# A helical minibinder against a YcfA family protein

The starting design is an 81-residue minibinder that lays its first two helices across the β-strands of its target, a YcfA family protein from candidate phyla bacteria.

Target sequence: MPKIPTLKSREVEHILERAGFVFIRQKGSHRMYIQGMRAVVLPWHTKDLRKGTLSNIIARSGLSVEEFLNLR

Starting binder sequence: GKKEMERMLGEEIEMLVDVLKDDKDPNFDIVMKFMVAMFKQYPKKIIKKFLKKYFGDDPAFDIVMNKLVLEGDDLDEEEEQ

Modelled complex:
């Protein structure tokens, strides 16, 4: 059973970039990344990302939880 | 669907449009490809009305709409010249 660990914005950014997402623009405290038809908005702060936020980011990335975590 | 897109793109569309207003932005081509793929499923008339409210009178609107209209023929422009 895949478990979603606690991750911070910098860790998620690293994963997204390794998956081929490109940083597009920041507006306020949110950064947008794009890969093909997929767009992911990442809250940019130093706290742990909320579980629901991280789950949504993984879903929007098109990666399985396993694939996402393998790119850490 | 259409309602899901409008909800999601409410925040994202502003950032996307800001990139497309500057054709020298290093992310212009990536965002343009995203827009072509995202809007492929919608009638061009609806896309035009939707994007016009974000572009306003910016001349980039016509450039972007021209590229979206040519989605099936975009390779032809690369051959010209």
């Amino acid at each position: 059973m895949p478990k979603i660990p606690t991750l911070k914005s910098r860790e998620v950014e690293h994963i997204l970039e390794r998956a081929g997402f490109v940083f597009i623009r920041q507006k306020g405290s949110h950064r947008m990344y794009i890969q093909g038809m997929r767009a992911v908005v990442l809250p940019w702060h130093t706290k742990d990302l909320r579980k629901g936020t991280l789950s949504n980011i993984i879903a929007r990335s098109g990666l399985s939880v396993e694939e996402f975590l393998n790119l850490r | 669907g259409k309602k899901e897109m409008e909800r999601m793109l409410g925040e994202e569309i502003e950032m996307l449009v800001d990139v497309l207003k500057d054709d020298k932005d290093p992310n212009f081509d990536i965002v343009m490809k995203f827009m072509v793929a995202m809007f492929k499923q919608y009638p061009k008339k609806i896309i035009k009305k939707f994007l016009k409210k974000y572009f306003g009178d910016d001349p980039a609107f016509d450039i972007v709409m021209n590229k979206l209209v040519l989605e099936g023929d975009d390779l032809d422009e690369e051959e010209e010249q």

On binder helix 1, Glu12, Met15 and Leu16 surround target Met32, and Glu12 forms a salt bridge with target Arg60. Binder Asp18, Val19 and the loop residue Asp25 gather around target Arg25. On helix 2, Asn27 hydrogen-bonds to the backbone of target Ile24, while Phe34 lies against target Ile34, Met37, Arg38 and Ala39.

All structures and binding effects here are computed, not measured. Each mutant is compared with the baseline, the best design up to that point, and residues are the binder's unless marked as the target's.

## The loop and its flanks

Following D23E, the binder is predicted to hold the target more tightly. Neither aspartate nor the longer glutamate makes a lasting target contact from this loop position, so the contacts do not explain the gain. Glu23 joins the baseline.

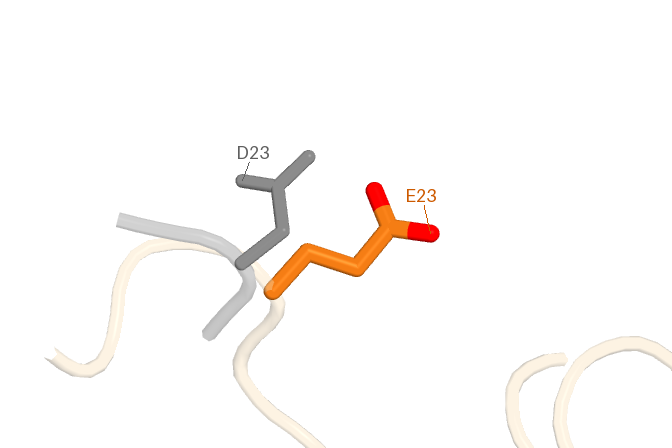
The D23E change, with the old side chain gray and the new one orange; target residues, blue in the close-ups, are too distant to appear here. Only one of the repeated predictions is pictured each time, with dashes for its possible hydrogen bonds; the discussion ignores those that don't recur across predictions.

Relative to the baseline, D25A with I30V makes the predicted interaction much weaker. Asp25 normally pairs with target Arg25, and Ile30 nestles among target Val22, Ile24 and Ile34. The mutant cannot be placed reliably, but losing the charge or shortening the hydrophobic side chain could each be responsible. Neither change is kept.

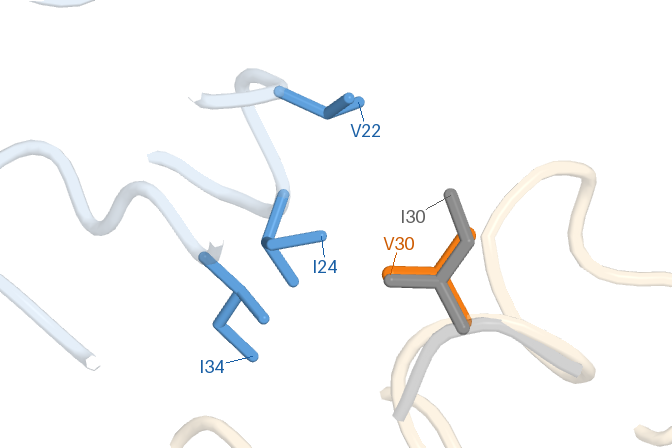
The I30V change beside target Val22, Ile24 and Ile34.

## Helix 1 over target Met32

If E12W and M15L are made together, modelled binding is better. Trp12 gives up the salt bridge to target Arg60 and covers target Met32 and Ala39. Leu15 stays against target Lys27 and Met32, exchanging target Arg25 for Val41, and Glu11 now reaches target His30 and Val41. Burying more of this hydrophobic surface probably outweighs the lost ion pair, though the credit cannot be divided. Both changes enter the baseline.

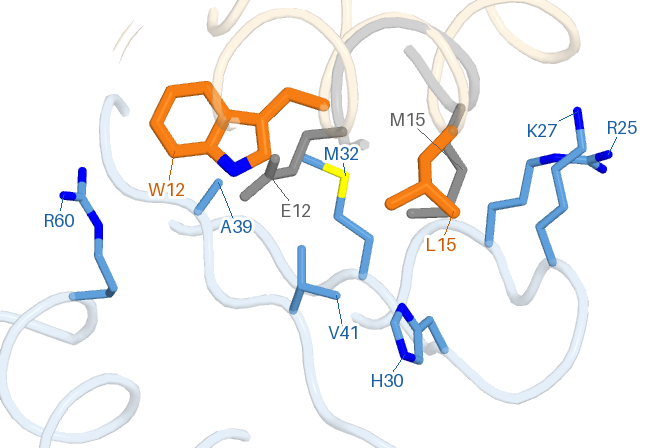
E12W and M15L among target Lys27, Met32, Ala39, Val41 and Arg60.

Following W12I and L15M, the binder is expected to bind much less tightly. Met15 keeps the same partners as leucine, but Ile12 only grazes target Met32, and Glu11 loses its contacts. A short, branched side chain seems unable to span the surface that the indole covers, although position 15 changes too. The baseline stands.

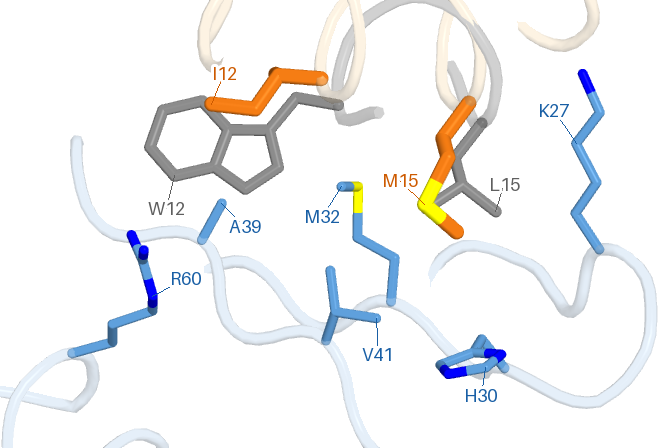
W12I and L15M with target Lys27, Met32, Ala39 and Val41.

## Around target Met37 and His30

Against the baseline, Q41R leaves the computed interaction about as strong as before. Gln41 only brushes target Met37, and arginine finds no regular partner, as one might expect at the rim of an interface. Glutamine stays.

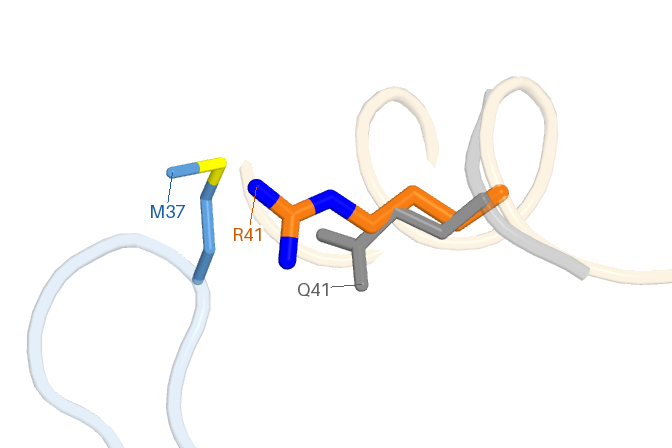
The Q41R change near target Met37.

If E11Q and F34H are made, binding is predicted to be far poorer. In the baseline, Glu11 hydrogen-bonds to target His30, and Phe34 sits in a largely hydrophobic patch that includes target Met32, Ile34, Met37 and Ala39. No dependable pose emerges for the mutant, which is dropped. The more polar imidazole may suit that patch poorly.

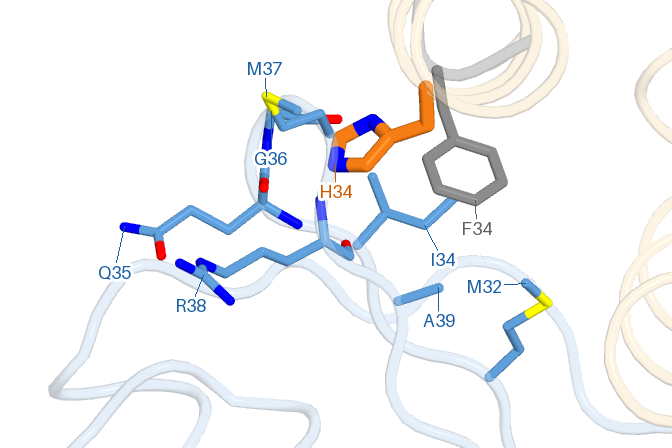
F34H overlaid on the baseline pose, with target Met32, Ile34, Met37 and Ala39.

With E11I and F34K, the binder is again expected to bind far less tightly, and its position on the target is uncertain. Isoleucine cannot make the Glu11 hydrogen bond, and lysine would bring a charge into the patch that the phenyl ring occupies. Burying that charge is a plausible cost, and the pair is discarded.

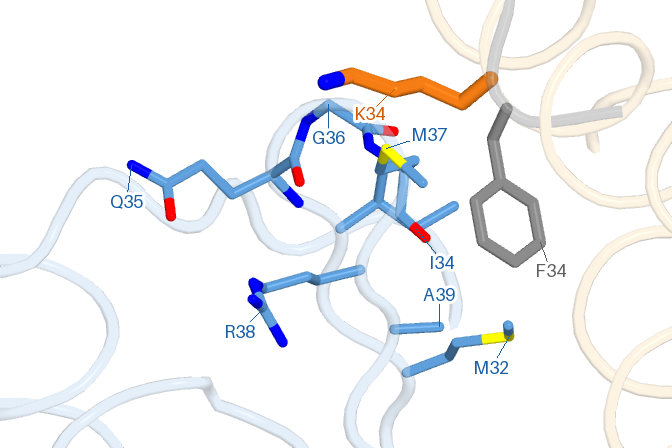
F34K overlaid on the baseline pose, with target Ile34, Met37, Arg38 and Ala39.

## Along the strand from target Val22 to Lys27

Relative to the baseline, E11R with L15E weakens the modelled interaction. Glu15 gains a salt bridge to target Lys27 but abandons leucine's contacts with target Met32 and Val41. Arg11 loses the bond to target His30 and merely skims target Lys27, while Trp12 shifts away from target Ala39. The new ion pair apparently does not repay these losses, so neither change is kept.

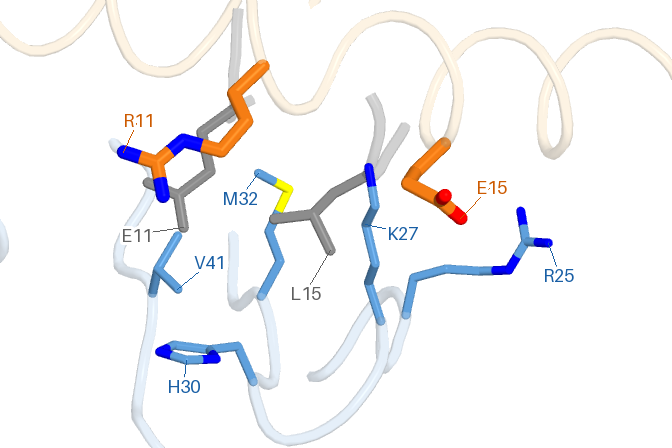
E11R and L15E beside target Lys27, His30, Met32 and Val41.

If D18Y and N27L are made, computed binding is much poorer. Tyr18 trades a salt bridge with target Arg25 for a hydrogen bond to the backbone of target Ile24. Leu27 still touches that isoleucine but has no amide to bond with its backbone, and Ile30 slips off target Ile34. Either original polar contact may matter, and the baseline retains both.

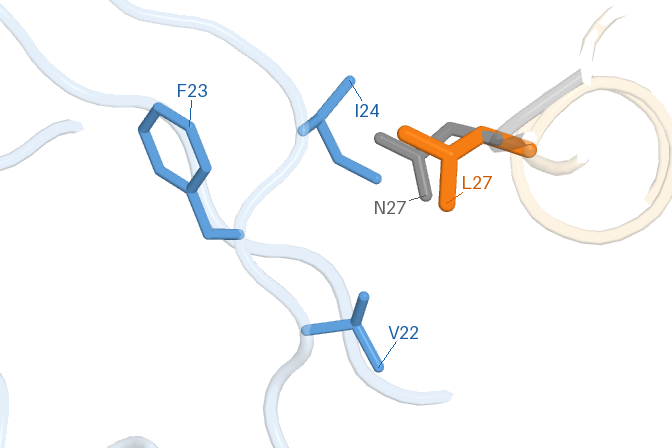
The N27L change against target Val22, Phe23 and Ile24.

Following N27W alone, the binder is predicted to bind far less tightly, with no trustworthy pose. This mutant isolates position 27. The small asparagine amide bonds to the backbone of target Ile24, and a bulky indole probably can neither fit the same space nor reproduce that geometry. Asn27 stays.

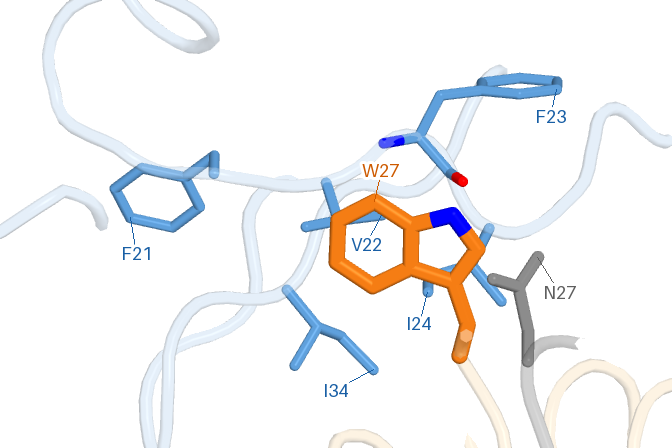
N27W overlaid on the baseline pose, with target Val22, Phe23, Ile24 and Ile34.

Compared with the baseline, E11D plus D18S makes the predicted interaction much weaker. The shorter Asp11 leaves target His30 and Val41 to pair with target Lys27, while Ser18 loses the salt bridge to target Arg25 and scarcely reaches it. Removing an acid beside this basic stretch may be part of the cost. The mutant is set aside.

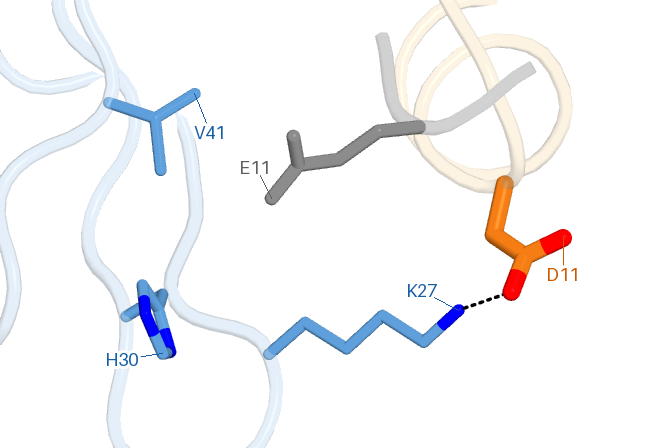
The E11D change with target Lys27, His30 and Val41.

## The binding face of helix 1

If W12V and E14Q are made, binding is expected to be far poorer. Position 14 only grazes target Lys27 either way, whereas Val12 replaces tryptophan's packing on target Met32 and Ala39 with glancing contacts. Glu11 and Leu15 also let go of target Val41. As with isoleucine, insufficient reach at position 12 is the likelier explanation, and the baseline holds.

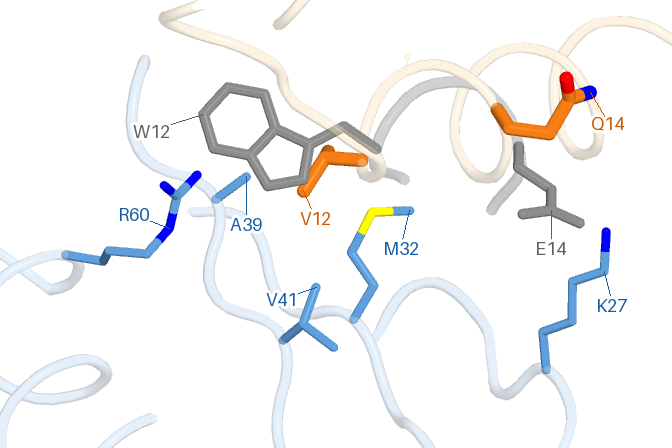
W12V and E14Q with target Lys27, Met32, Ala39, Val41 and Arg60.

Following M5R and L15I, the binder is predicted to bind more tightly. Ile15 keeps target Lys27 and Met32 and contacts target Arg25 in place of Val41, while Asp18 gains a salt bridge to target Lys27. Glu11 loses its bond to target His30, so that contact appears dispensable. Position 5 has no persistent contact before or after, but an indirect contribution cannot be excluded. Both changes are carried forward.

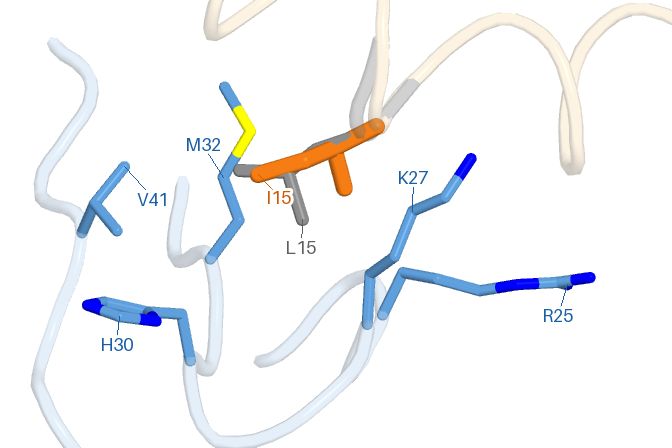
The L15I change among target Arg25, Lys27, Met32 and Val41.

## Helix 2 against target Ile34 and Met37

Relative to this new baseline, F34W with M38Q makes the computed interaction weaker. Trp34 touches more target residues than phenylalanine does, and both new side chains hydrogen-bond to the backbone of target Met37. However, Trp12 loses target Ala39, and Asp18 loses its bridge to target Lys27. The local gains may come at the expense of helix 1, and the pair is not adopted.

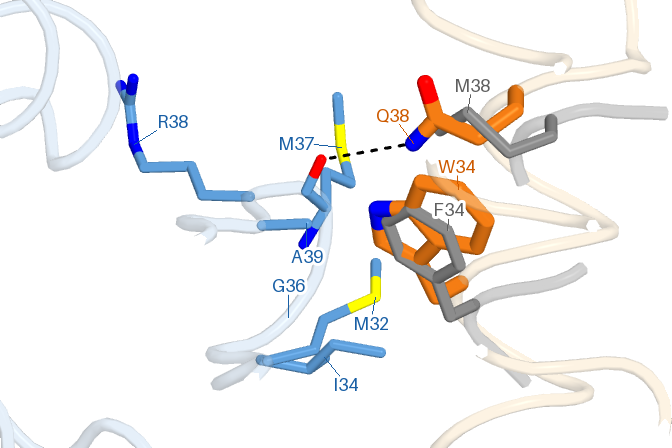
F34W and M38Q beside target Met32, Ile34, Met37, Arg38 and Ala39.

If F34W is made alone, predicted binding is far poorer. The indole keeps phenylalanine's partners, target Ile34, Met37 and Ala39, and adds the backbone hydrogen bond, while Leu16 gains target Ile24. These contacts do not account for the loss, though the larger ring may fit with some strain. Phe34 remains.

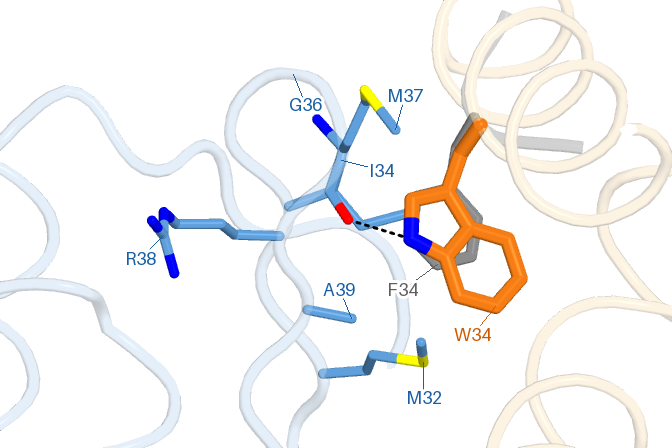
The F34W change with target Ile34, Met37 and Ala39.

Following N27Y and F34M, the binder is expected to hold the target much less tightly. Met34 meets the same residues as phenylalanine, but Tyr27 loses asparagine's hydrogen bonds to the backbone of target Phe23 and Ile24, and Ile30 comes off target Val22. This fits the other replacements of Asn27, although the flexible methionine may also contribute. The baseline is unchanged.

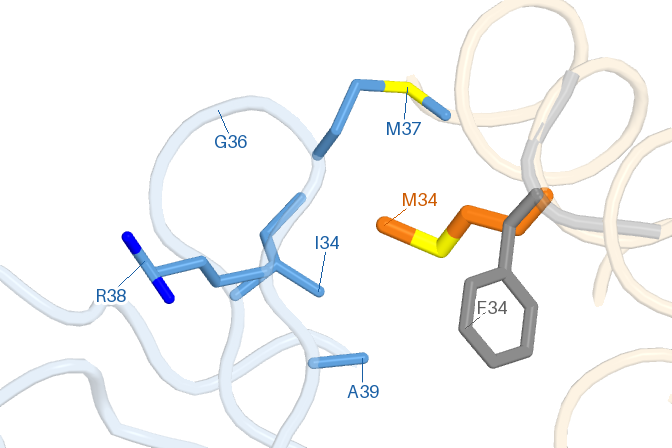
F34M with the baseline binder overlaid on the mutant's pose, beside target Ile34, Met37 and Ala39.

## Around target Arg60 and Ala39

Against the baseline, M8Q with W12E weakens the predicted interaction. Gln8 hydrogen-bonds to target Arg60, where Met8 simply rests against it, and Glu12 restores the salt bridge to that arginine while still touching target Met32 and Ala39. These polar contacts seem worth less than hydrophobic coverage, perhaps because they must compete with water. Met8 and Trp12 stay.

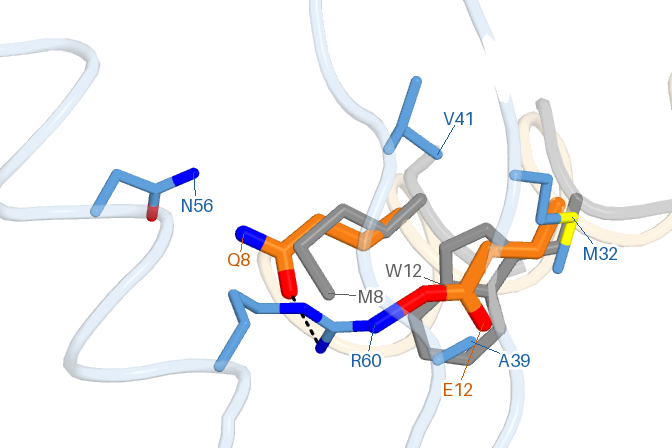
M8Q and W12E with target Met32, Ala39, Asn56 and Arg60.

If F34W is combined with Y54F, modelled binding is far poorer. Position 54, on helix 3, has no stable target contact with either ring, and Trp34 again bonds to the backbone of target Met37. The result resembles F34W alone, which points to the tryptophan. Neither change is kept.

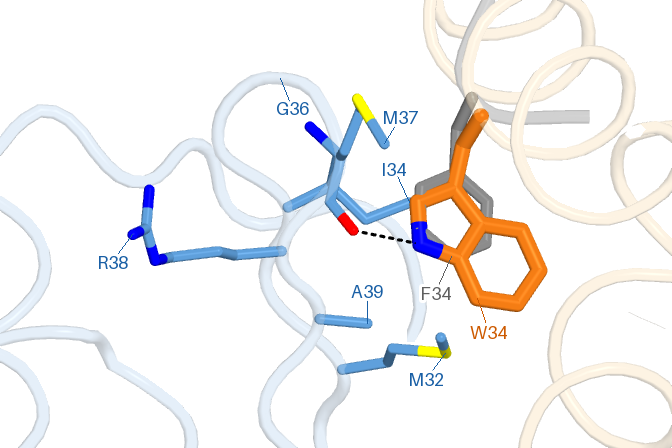
The F34W change among target Met32, Ile34, Met37 and Ala39.

## The whole interface

The best design carries M5R, E12W, M15I and D23E relative to the start, and is predicted to bind far better, with a confidently modelled interface.

Final binder sequence: GKKERERMLGEWIEILVDVLKDEKDPNFDIVMKFMVAMFKQYPKKIIKKFLKKYFGDDPAFDIVMNKLVLEGDDLDEEEEQ

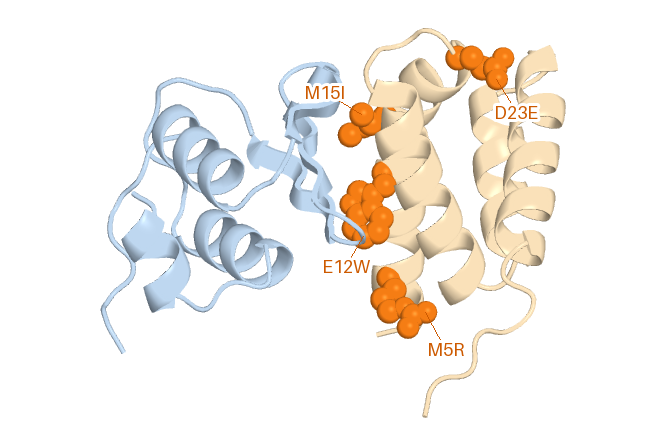
The final complex, with the target pale blue, the binder pale orange and the side chains that differ from the start as orange spheres.

The predictions favor a binder that covers the target's hydrophobic strand surface with well-fitted side chains. That means tryptophan at position 12 over target Met32 and Ala39, a branched aliphatic residue such as isoleucine at 15, and phenylalanine at 34 against target Ile34, Met37 and Ala39, with Leu16 and Ile30 completing the packing. Around this core, they favor keeping Asn27 to bond with the backbone of target Phe23 and Ile24, and the acids Asp18 and Asp25 facing target Lys27 and Arg25, though these acids are only ever changed alongside other residues.

The same predictions argue against small branched residues at 12, an acid at 15, bulky or hydrophobic replacements at 27, and polar, charged or larger residues at 34. On this target, an extra hydrogen bond or salt bridge is a poor reason to give up hydrophobic packing that already fits.